Substitutions at an antibody Fv interface with GroES

The target was bacterial GroES, the co-chaperonin that caps the GroEL folding chamber. The site combined a stretch of exposed strands with two loop regions, both carrying lysines.

Target sequence: MMADKLNVTPLHDRVIVKPAPAEEKTSSGLIIPDTAKEKPQRGTVVAAGPGKKDEPVTVKEGDTVLYGKYAGTEIQIDGNDYLIMRESDILAIV

Starting Fv: VH: QVQLQQPGTELVNPGASLKMSCKTSGYTSIKAEIHWVKQTPGQGLEWIGAINAKTGKISYSQKFKGKATLTTDTSSSTAYMQLSSLTSEDSAVYYCARPDSAEKTYWGQGTSVTVSS VL: QIVLTQSPSSLAVSVGEKVTLSCKSSQSLFNSLEQKNHLAWYQQKSGRSPKLLLHWASERVSGVPDRFTGSGSGTDFTLTISSVKAEDLAVYYCQQPLDDLWTFGGGTKLEIK

This is the structural model for those sequences.
Amino acid sequence: MMADKLNVTPLHDRVIVKPAPAEEKTSSGLIIPDTAKEKPQRGTVVAAGPGKKDEPVTVKEGDTVLYGKYAGTEIQIDGNDYLIMRESDILAIV
Amino acid sequence: QVQLQQPGTELVNPGASLKMSCKTSGYTSIKAEIHWVKQTPGQGLEWIGAINAKTGKISYSQKFKGKATLTTDTSSSTAYMQLSSLTSEDSAVYYCARPDSAEKTYWGQGTSVTVSS
Amino acid sequence: QIVLTQSPSSLAVSVGEKVTLSCKSSQSLFNSLEQKNHLAWYQQKSGRSPKLLLHWASERVSGVPDRFTGSGSGTDFTLTISSVKAEDLAVYYCQQPLDDLWTFGGGTKLEIK
């Protein structure tokens, strides 16, 4: 069964992220700085906008990213749940 | 549009338990935390606790451990808070709230609880 | 656990005056990974649910008038209303939402003379 692609293109610096499953069996591999107050969230970029004229978006479809707990807002596309956020809400590509 | 529906008023006897509801309408699959807040007349907002309807994680304020019990029913999109051993000190407005993004938190209209003598 | 202390507890001002409200946290609210202060400001009018005004200490929610400004970092935060309007009569709360453990300040009641 082929994975479905989103038929939605985010505008500007918007990025659509699929959150990782709540329970993953493998270690995240991420080293959290001692000064961080909360663990970041993890997800996969499923669509990314083209960016602005002089500020292209650098995350790409398929990237695994970290983002804050309150980053983005929930949207539903074709019955599936995603977050839409700005690229600036993404903390890292891992 | 996400909305939180709470019953408006509950009149209950001292010593009883009360289970109040917070029903979410609209889309709420990923951002699944429901928080509960008490406000006594003339006093500020007090956080009671939170439950994540997707993961089942529950957190309580130390003050409300043993007083409040949080549950959810995902089939009806309803969160519940039960208050036990009611006294007049439990008379207050109780809000449920649902954070989405950093700039958007949905609030219920509040349930006014009166514990009669 | 984190404690938020607001001052003053109440004040009364005339329309057009500048108001400065303080919120002090017992622990830093700065998240070094996100580079953000996790502090929010709420407005609550009598008989209504709390309304979010600012998040990340200084960022206004869409639709909130420019006269509301948040500042501060770490443990000391300020909400400023540059020119009070009659509709600003409310109680103002600061709030921290870290890790499912919300804390509210005691509130500042703003009255209009």
């Amino acid at each position: 069964m082929m994975a479905d692609k989103l038929n939605v293109t985010p505008l500007h610096d918007r990025v659509i992220v699929k959150p990782a499953p709540a329970e993953e069996k493998t270690s995240s591999g991420l080293i959290i700085p001692d000064t961080a107050k909360e663990k970041p969230q993890r997800g996969t970029v499923v669509a990314a906008g083209p960016g602005k004229k002089d500020e292209p978006v650098t995350v790409k479809e398929g990237d695994t990213v970290l983002y804050g707990k309150y980053a983005g807002t929930e949207i539903q596309i074709d019955g599936n749940d995603y977050l839409i956020m700005r690229e600036s809400d993404i903390l890292a590509i891992v | 549009q996400v909305q939180l529906q709470q019953p408006g008023t509950e009149l209950v006897n001292p010593g009883a338990s009360l289970k109040m509801s917070c029903k979410t309408s609209g889309y709420t699959s990923i951002k699944a935390e429901i928080h509960w807040v008490k406000q006594t007349p003339g006093q500020g907002l007090e956080w009671i606790g939170a439950i994540n309807a997707k993961t089942g994680k529950i957190s309580y304020s130390q003050k409300f451990k043993g007083k409040a019990t949080l549950t959810t029913d995902t089939s009806s999109s309803t969160a519940y808070m039960q208050l036990s051993s009611l006294t007049s000190e439990d008379s207050a407005v109780y809000y449920c709230a649902r954070p989405d993004s950093a700039e958007k938190t949905y609030w219920g209209q509040g349930t006014s609880v009166t514990v009669s003598s | 656990q984190i404690v938020l202390t607001q001052s003053p507890s109440s004040l009364a001002v005339s329309v057009g005056e500048k108001v400065t409200l303080s919120c002090k946290s017992s622990q830093s609210l700065f998240n070094s990974l996100e580079q953000k202060n996790h502090l929010a400001w709420y407005q609550q009018k009598s008989g209504r649910s709390p309304k979010l005004l600012l998040h990340w200490a200084s960022e206004r929610v869409s639709g909130v008038p420019d006269r509301f400004t948040g500042s501060g970092s770490g443990t000391d935060f300020t909400l400023t209303i540059s020119s009070v309007k009659a509709e600003d009569l409310a109680v103002y709360y600061c709030q921290q939402p870290l890790d499912d453990l919300w804390t509210f300040g005691g509130g500042t009641k703003l009255e209009i003379k």

Every structure here was computed, and every verdict on binding came from evaluating those modelled interfaces, with nothing measured. HC and LC mark the antibody's heavy and light chains, each numbered sequentially.

At the start, the first HC loop lay along the strands around target Glu74 and Asp81, while the third met target Tyr70. The LC loops covered the target segment from Pro33 to Pro40, and both HC Glu33 and LC Asp100 formed salt bridges with target Lys69. Each variant was built on and compared with the best design so far, called the template.

HC K31V + HC E33D + HC A102I + LC L98E ranked far lower than the starting template. Valine could not supply the side-chain hydrogen bonds from HC Lys31 to the target backbone at Ala71 and Gly72, and the shorter HC Asp33 may have struggled to reach target Lys69. No reliable pose emerged, so these explanations remained guesses.

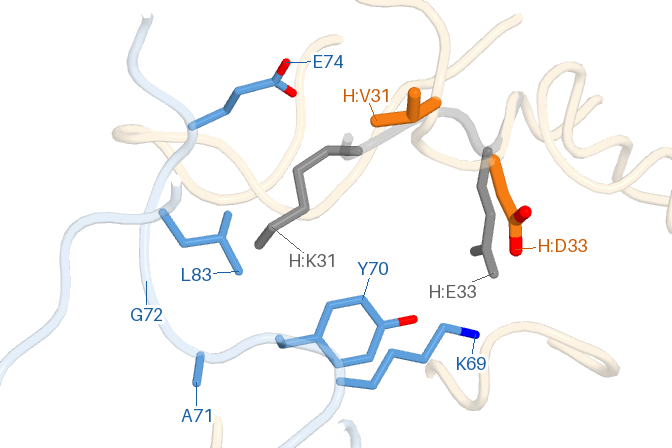
HC K31V + HC E33D laid onto the earlier pose near target Lys69, Ala71 and Gly72, with old side chains gray, new ones orange and target residues blue. Here and below, any dashes link polar atoms that lie close in one sampled model; the discussion ignores those that don't recur across predictions.

HC E33Y + LC L33F was predicted to weaken binding greatly. It removed an acidic partner of target Lys69 and put a bulky ring where LC Leu33 had nestled against target Pro33, Pro40 and Leu91. The binding geometry was again too uncertain to show which mattered.

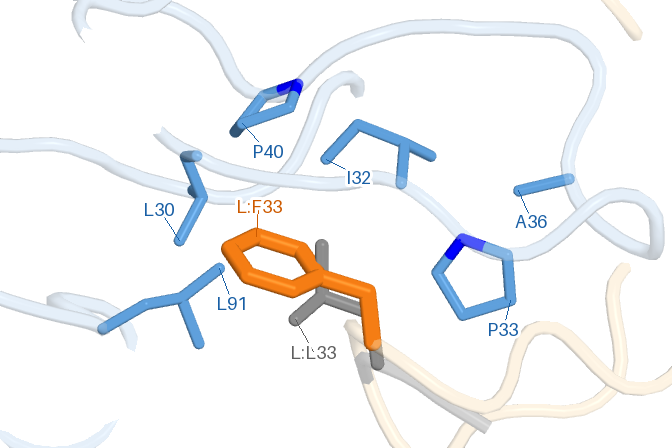
LC L33F beside target Pro33, Pro40 and Leu91.

With HC T28G + HC K31R + LC D99N + LC L101F, the modelled interface improved. HC Arg31 kept the lysine's hydrogen bonds, added one to the backbone of target Lys69 and lay against target Tyr70, plausibly because its broad guanidinium group offers several donors. LC Asp99 had only grazed target Glu38, whereas the neutral asparagine bonded to the backbone of target Lys37 and made a backbone hydrogen bond with Glu38. HC 28 and LC 101 had little or no contact before or after. No substitution could be credited alone, and all four entered the template.

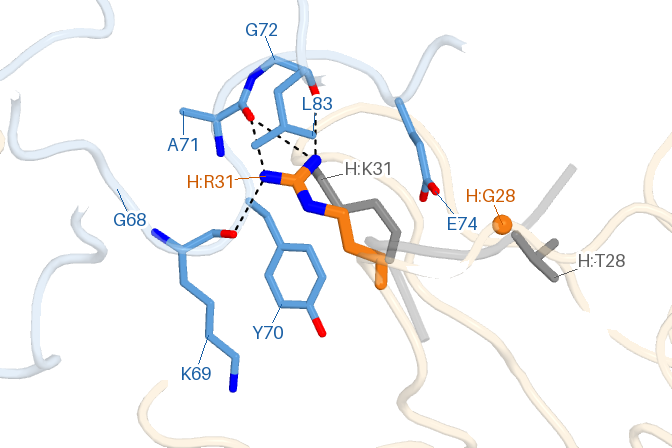
HC K31R + HC T28G with target Lys69, Tyr70, Ala71, Gly72 and Glu74.

HC D100Q + LC N31D ranked higher and became the template. HC Asp100 had sat close to the like charge of target Glu74, and glutamine rested against that residue without the repulsion. LC Asn31 had engaged target Ala36, while aspartate contacted both Ala36 and Lys37 and moved its hydrogen bonding to the backbone of Lys37 and Glu38. Either change may have improved the local charge match.

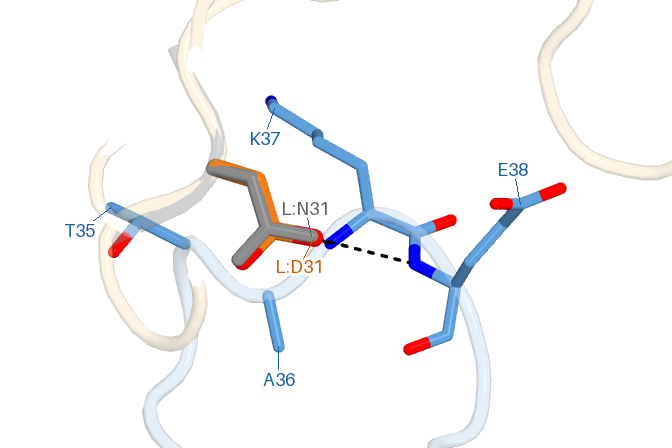
LC N31D alongside target Thr35, Ala36, Lys37 and Glu38.

HC A102V was predicted to strengthen binding and was carried forward. Alanine had held target Tyr70 through a hydrogen bond between backbones. Valine preserved that bond and also leaned on the tyrosine, suggesting that a little more nonpolar surface suited this spot.

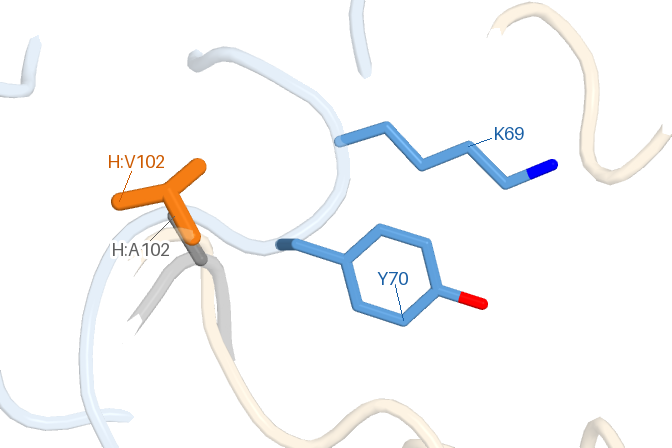
HC A102V next to target Lys69 and Tyr70.

For HC G28A + HC I30M + LC D31S + LC S32F, the predicted effect was strongly negative. LC Ser31 lost the aspartate's hold on target Ala36 and Lys37, and LC Phe32 exchanged a hydrogen bond to target Thr35 for simple contact. HC Met30 covered most of the isoleucine's patch but missed target Tyr82, while HC 28 stayed peripheral. The cost could not be divided among them.

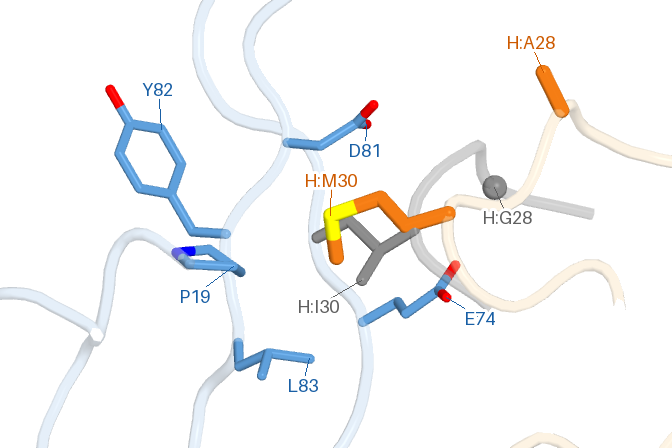
HC I30M + HC G28A near target Pro19, Glu74, Tyr82 and Leu83.

The modelled interface deteriorated sharply with LC H38F + LC L98Y. Phenylalanine pressed against target Glu38, which histidine had only brushed, and tyrosine kept the leucine's contact with target Lys37 but not Glu38. LC Asp100 also lost a hydrogen bond and close contact with target Tyr70, so the disturbance may have spread beyond the substituted positions.

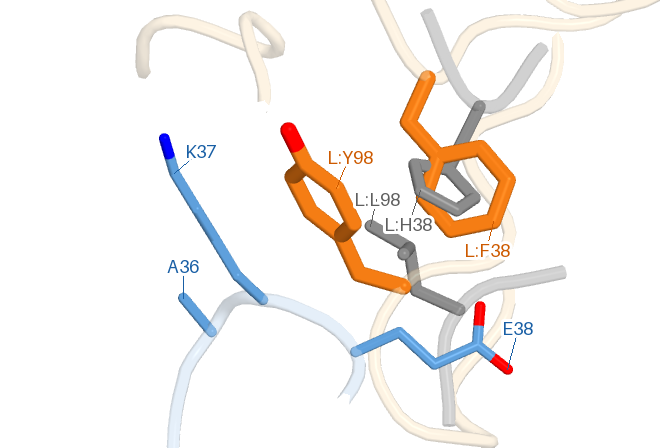
LC L98Y + LC H38F facing target Ala36, Lys37 and Glu38.

LC L98Y + LC D100T ranked lower. Threonine made no lasting contact, giving up the aspartate's salt bridge to target Lys69 and its interactions with Tyr70. This time LC Tyr98 touched target Glu38 but not Lys37. HC Glu33 picked up both of the aspartate's partners, apparently without making up the difference.

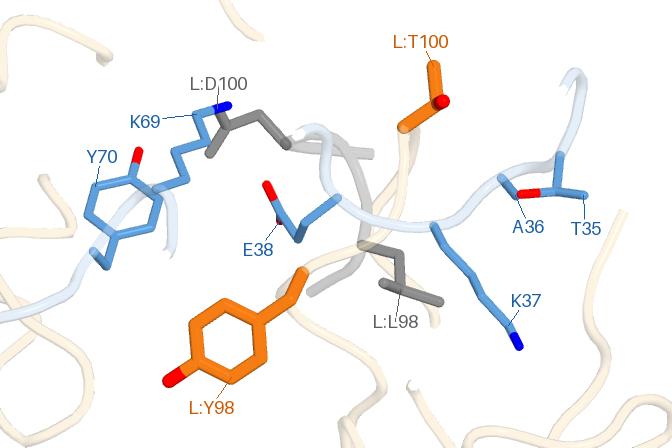
LC L98Y + LC D100T with target Lys37, Glu38, Lys69 and Tyr70.

HC S29Y + HC R31K was predicted to be harmful. Tyrosine lay against target Asp81 without the serine's hydrogen bond to it. Lysine still bonded to the target backbone but lacked the arginine's contacts with target Tyr70 and Leu83, hinting that positive charge was only part of what HC Arg31 offered.

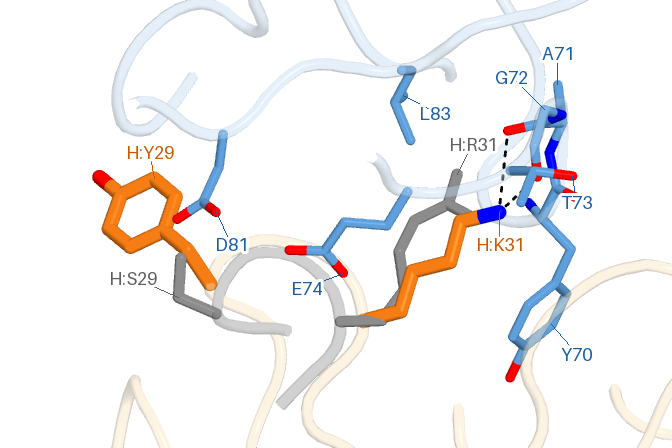
HC R31K + HC S29Y among target Tyr70, Glu74, Asp81 and Leu83.

HC G28S + HC V102H + LC F30N + LC N99G ranked far below the template. Histidine still touched target Tyr70 but lost the valine's backbone bond, and glycine gave up the bonds from LC Asn99 to target Lys37 and Glu38. LC 30 remained marginal. A new hydrogen bond from HC Ser28 to target Glu74 apparently could not offset the losses.

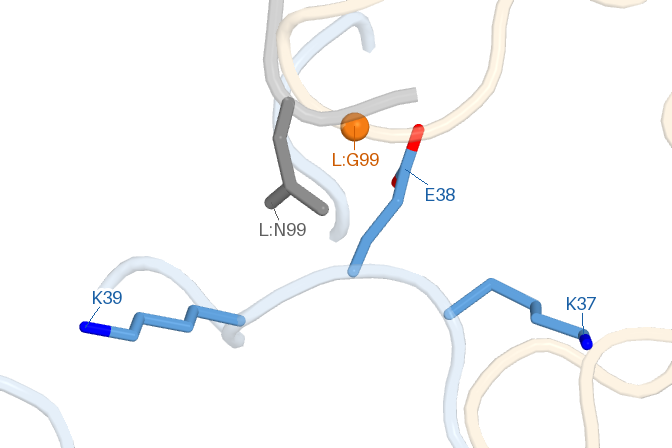
LC N99G beside target Lys37, Glu38 and Lys39.

LC H38F alone was predicted to weaken binding severely, showing that it did not need LC L98Y to do damage. Once more, a glancing contact with target Glu38 became a close one, and LC Asp31, Glu34 and Asp100 each lost an interaction. The larger ring may have crowded the target loop while offering its carboxylate no polar partner.

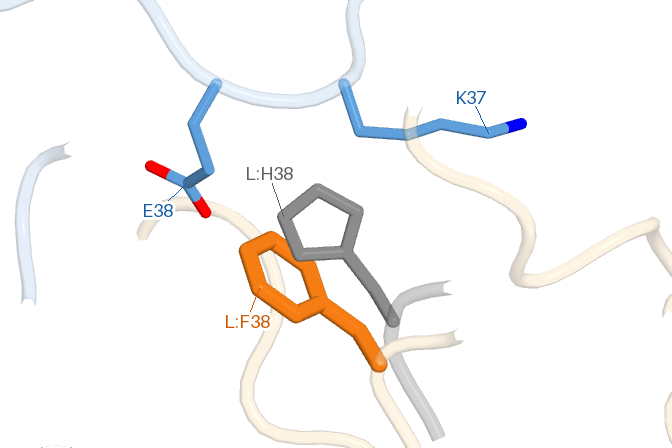
LC H38F near target Lys37 and Glu38.

LC D31S + LC L98N had a strongly negative predicted effect. Serine again let go of target Ala36 and Lys37, and asparagine bonded to the Ala36 backbone in place of the leucine's contacts with Lys37 and Glu38. The pose shifted, and LC Ser28, Ser32 and Asn99 lost hydrogen bonds, suggesting that the contacts along this target loop depended on one another.

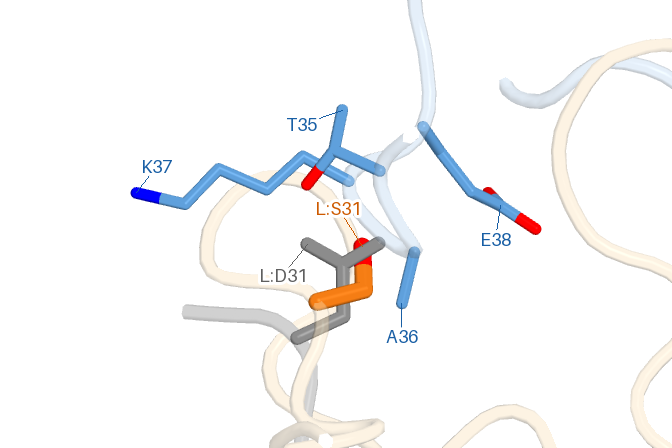
LC D31S with the target segment from Thr35 to Glu38.

HC I30K ranked lower. Isoleucine had fitted among target Pro19, Glu74, Asp81, Tyr82 and Leu83. Lysine kept the backbone bond to Glu74 and gained a salt bridge with Asp81 but left the three hydrophobic residues. Covering that patch was probably worth more than the ion pair.

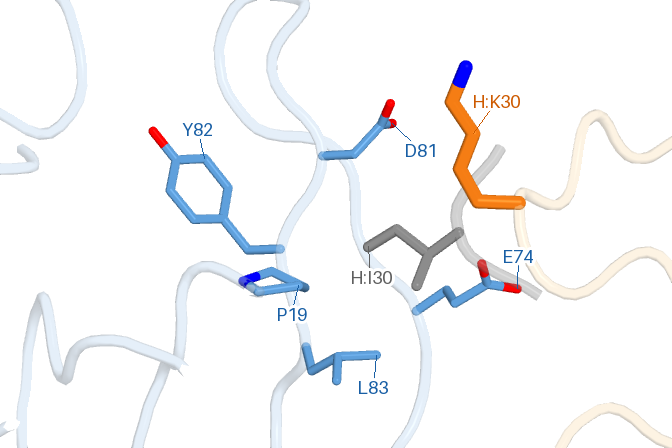
HC I30K amid target Pro19, Glu74, Asp81, Tyr82 and Leu83.

With LC D31L + LC D100K, the modelled interface deteriorated greatly. Leucine lost the aspartate's contacts with target Ala36 and Lys37, and the pose moved. Lysine at LC 100 abandoned target Tyr70 and only skimmed Lys69, where a salt bridge had presumably given way to repulsion.

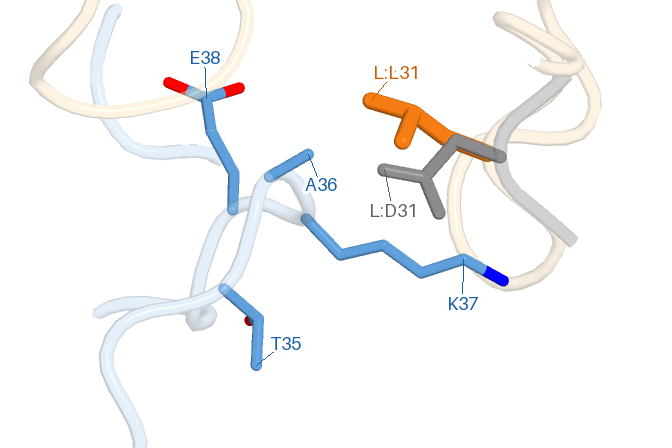
LC D31L beside target Ala36, Lys37 and Glu38.

HC K57D was predicted to be harmless, ranking about level with the template, which was kept. Neither side chain made sustained contact with the target, which probably explained why a charge reversal mattered so little.

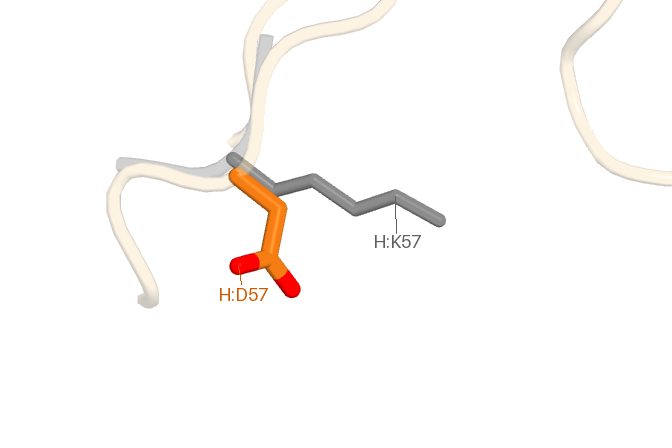
HC K57D, with no target residue close enough to be drawn.

The predicted effect of LC N99R was negative. Arginine made backbone hydrogen bonds with target Glu38 and Lys69 but lost the asparagine's bond to the Lys37 backbone, and neighbouring LC Asp100 released target Tyr70. A long cation may have fitted poorly among the target's lysines.

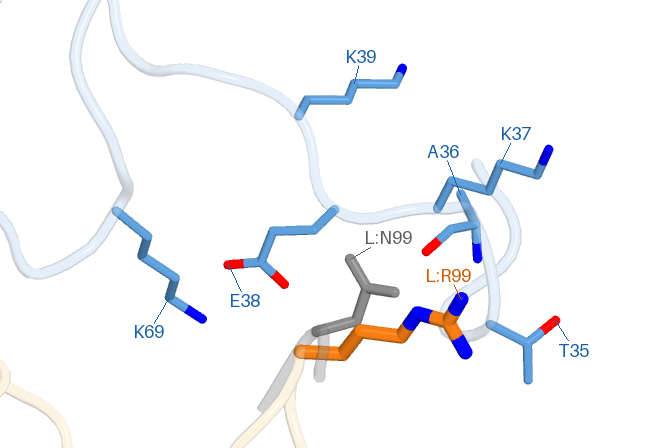
LC N99R near target Lys37, Glu38, Lys39 and Lys69.

LC L29F + LC H38R was predicted to weaken binding. LC 29 had no persistent target contact either way. Arginine came closer to target Glu38 than histidine had, yet formed no salt bridge, while LC Ser28 and Asp31 lost hydrogen bonds to target Lys37. Crowding would fit both replacements tried at LC 38, although an indirect effect of LC Phe29 remained possible.

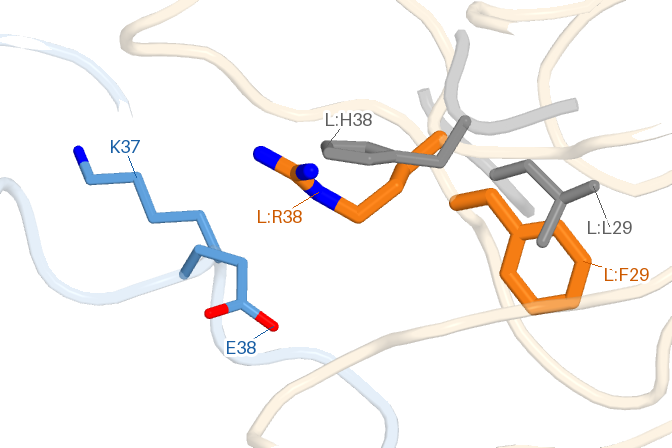
LC H38R + LC L29F with target Lys37 and Glu38.

HC S29D + HC S101G + LC F30I + LC S32A ranked much lower. HC Asp29 set a negative charge beside target Asp81, the serine's former hydrogen-bond partner, and LC Ala32 touched target Thr35 without bonding to it. HC 101 stayed marginal, LC 30 lost its faint contacts, and HC Arg31 and Pro99 came away from target Tyr70. Repulsion was a plausible contributor, though it was not isolated.

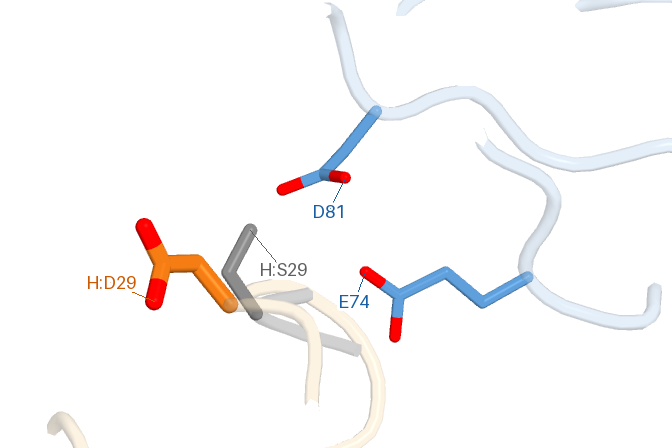
HC S29D next to target Glu74 and Asp81.

The best design overall carried HC T28G + HC K31R + HC D100Q + HC A102V + LC N31D + LC D99N + LC L101F. It ranked far higher than the start, with a confidently predicted interface.

Final Fv: VH: QVQLQQPGTELVNPGASLKMSCKTSGYGSIRAEIHWVKQTPGQGLEWIGAINAKTGKISYSQKFKGKATLTTDTSSSTAYMQLSSLTSEDSAVYYCARPQSVEKTYWGQGTSVTVSS VL: QIVLTQSPSSLAVSVGEKVTLSCKSSQSLFDSLEQKNHLAWYQQKSGRSPKLLLHWASERVSGVPDRFTGSGSGTDFTLTISSVKAEDLAVYYCQQPLNDFWTFGGGTKLEIK

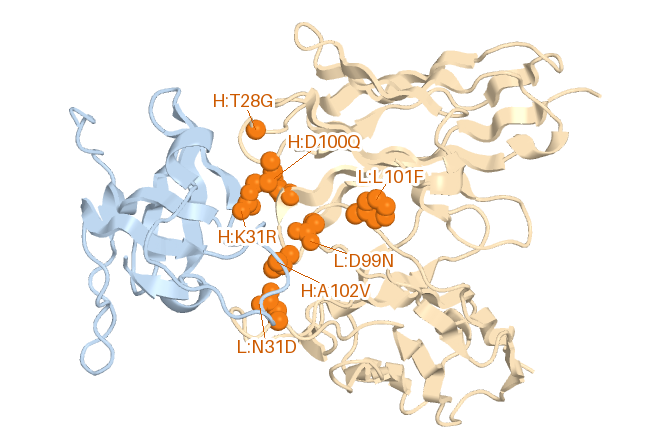
The whole final complex, with the target pale blue, the binder pale orange and side chains that differ from the start as orange spheres.

Along the target's strands, the predictions favored a small hydrogen-bonding serine at HC 29 for target Asp81 and a hydrophobic isoleucine at HC 30 for target Pro19, Tyr82 and Leu83, with neutral glutamine at HC 100 near target Glu74. Around target Lys69 and Tyr70, they favored arginine at HC 31 to bond to the loop backbone, aspartate at LC 100 for the salt bridge, and compact nonpolar contact from HC Pro99 and Val102. That valine was the only gain traced to a single substitution.

On the target loop from Thr35 to Pro40, the preferred pattern was short polar side chains, LC Asp31, Ser32 and Asn99, supported by leucines at LC 33 and 98. The predictions argued against a larger residue in place of LC His38, lysine at HC 30 and arginine at LC 99. Less directly, they also disfavored acids beside target Glu74 or Asp81 and the removal of either aspartate at LC 31 or 100.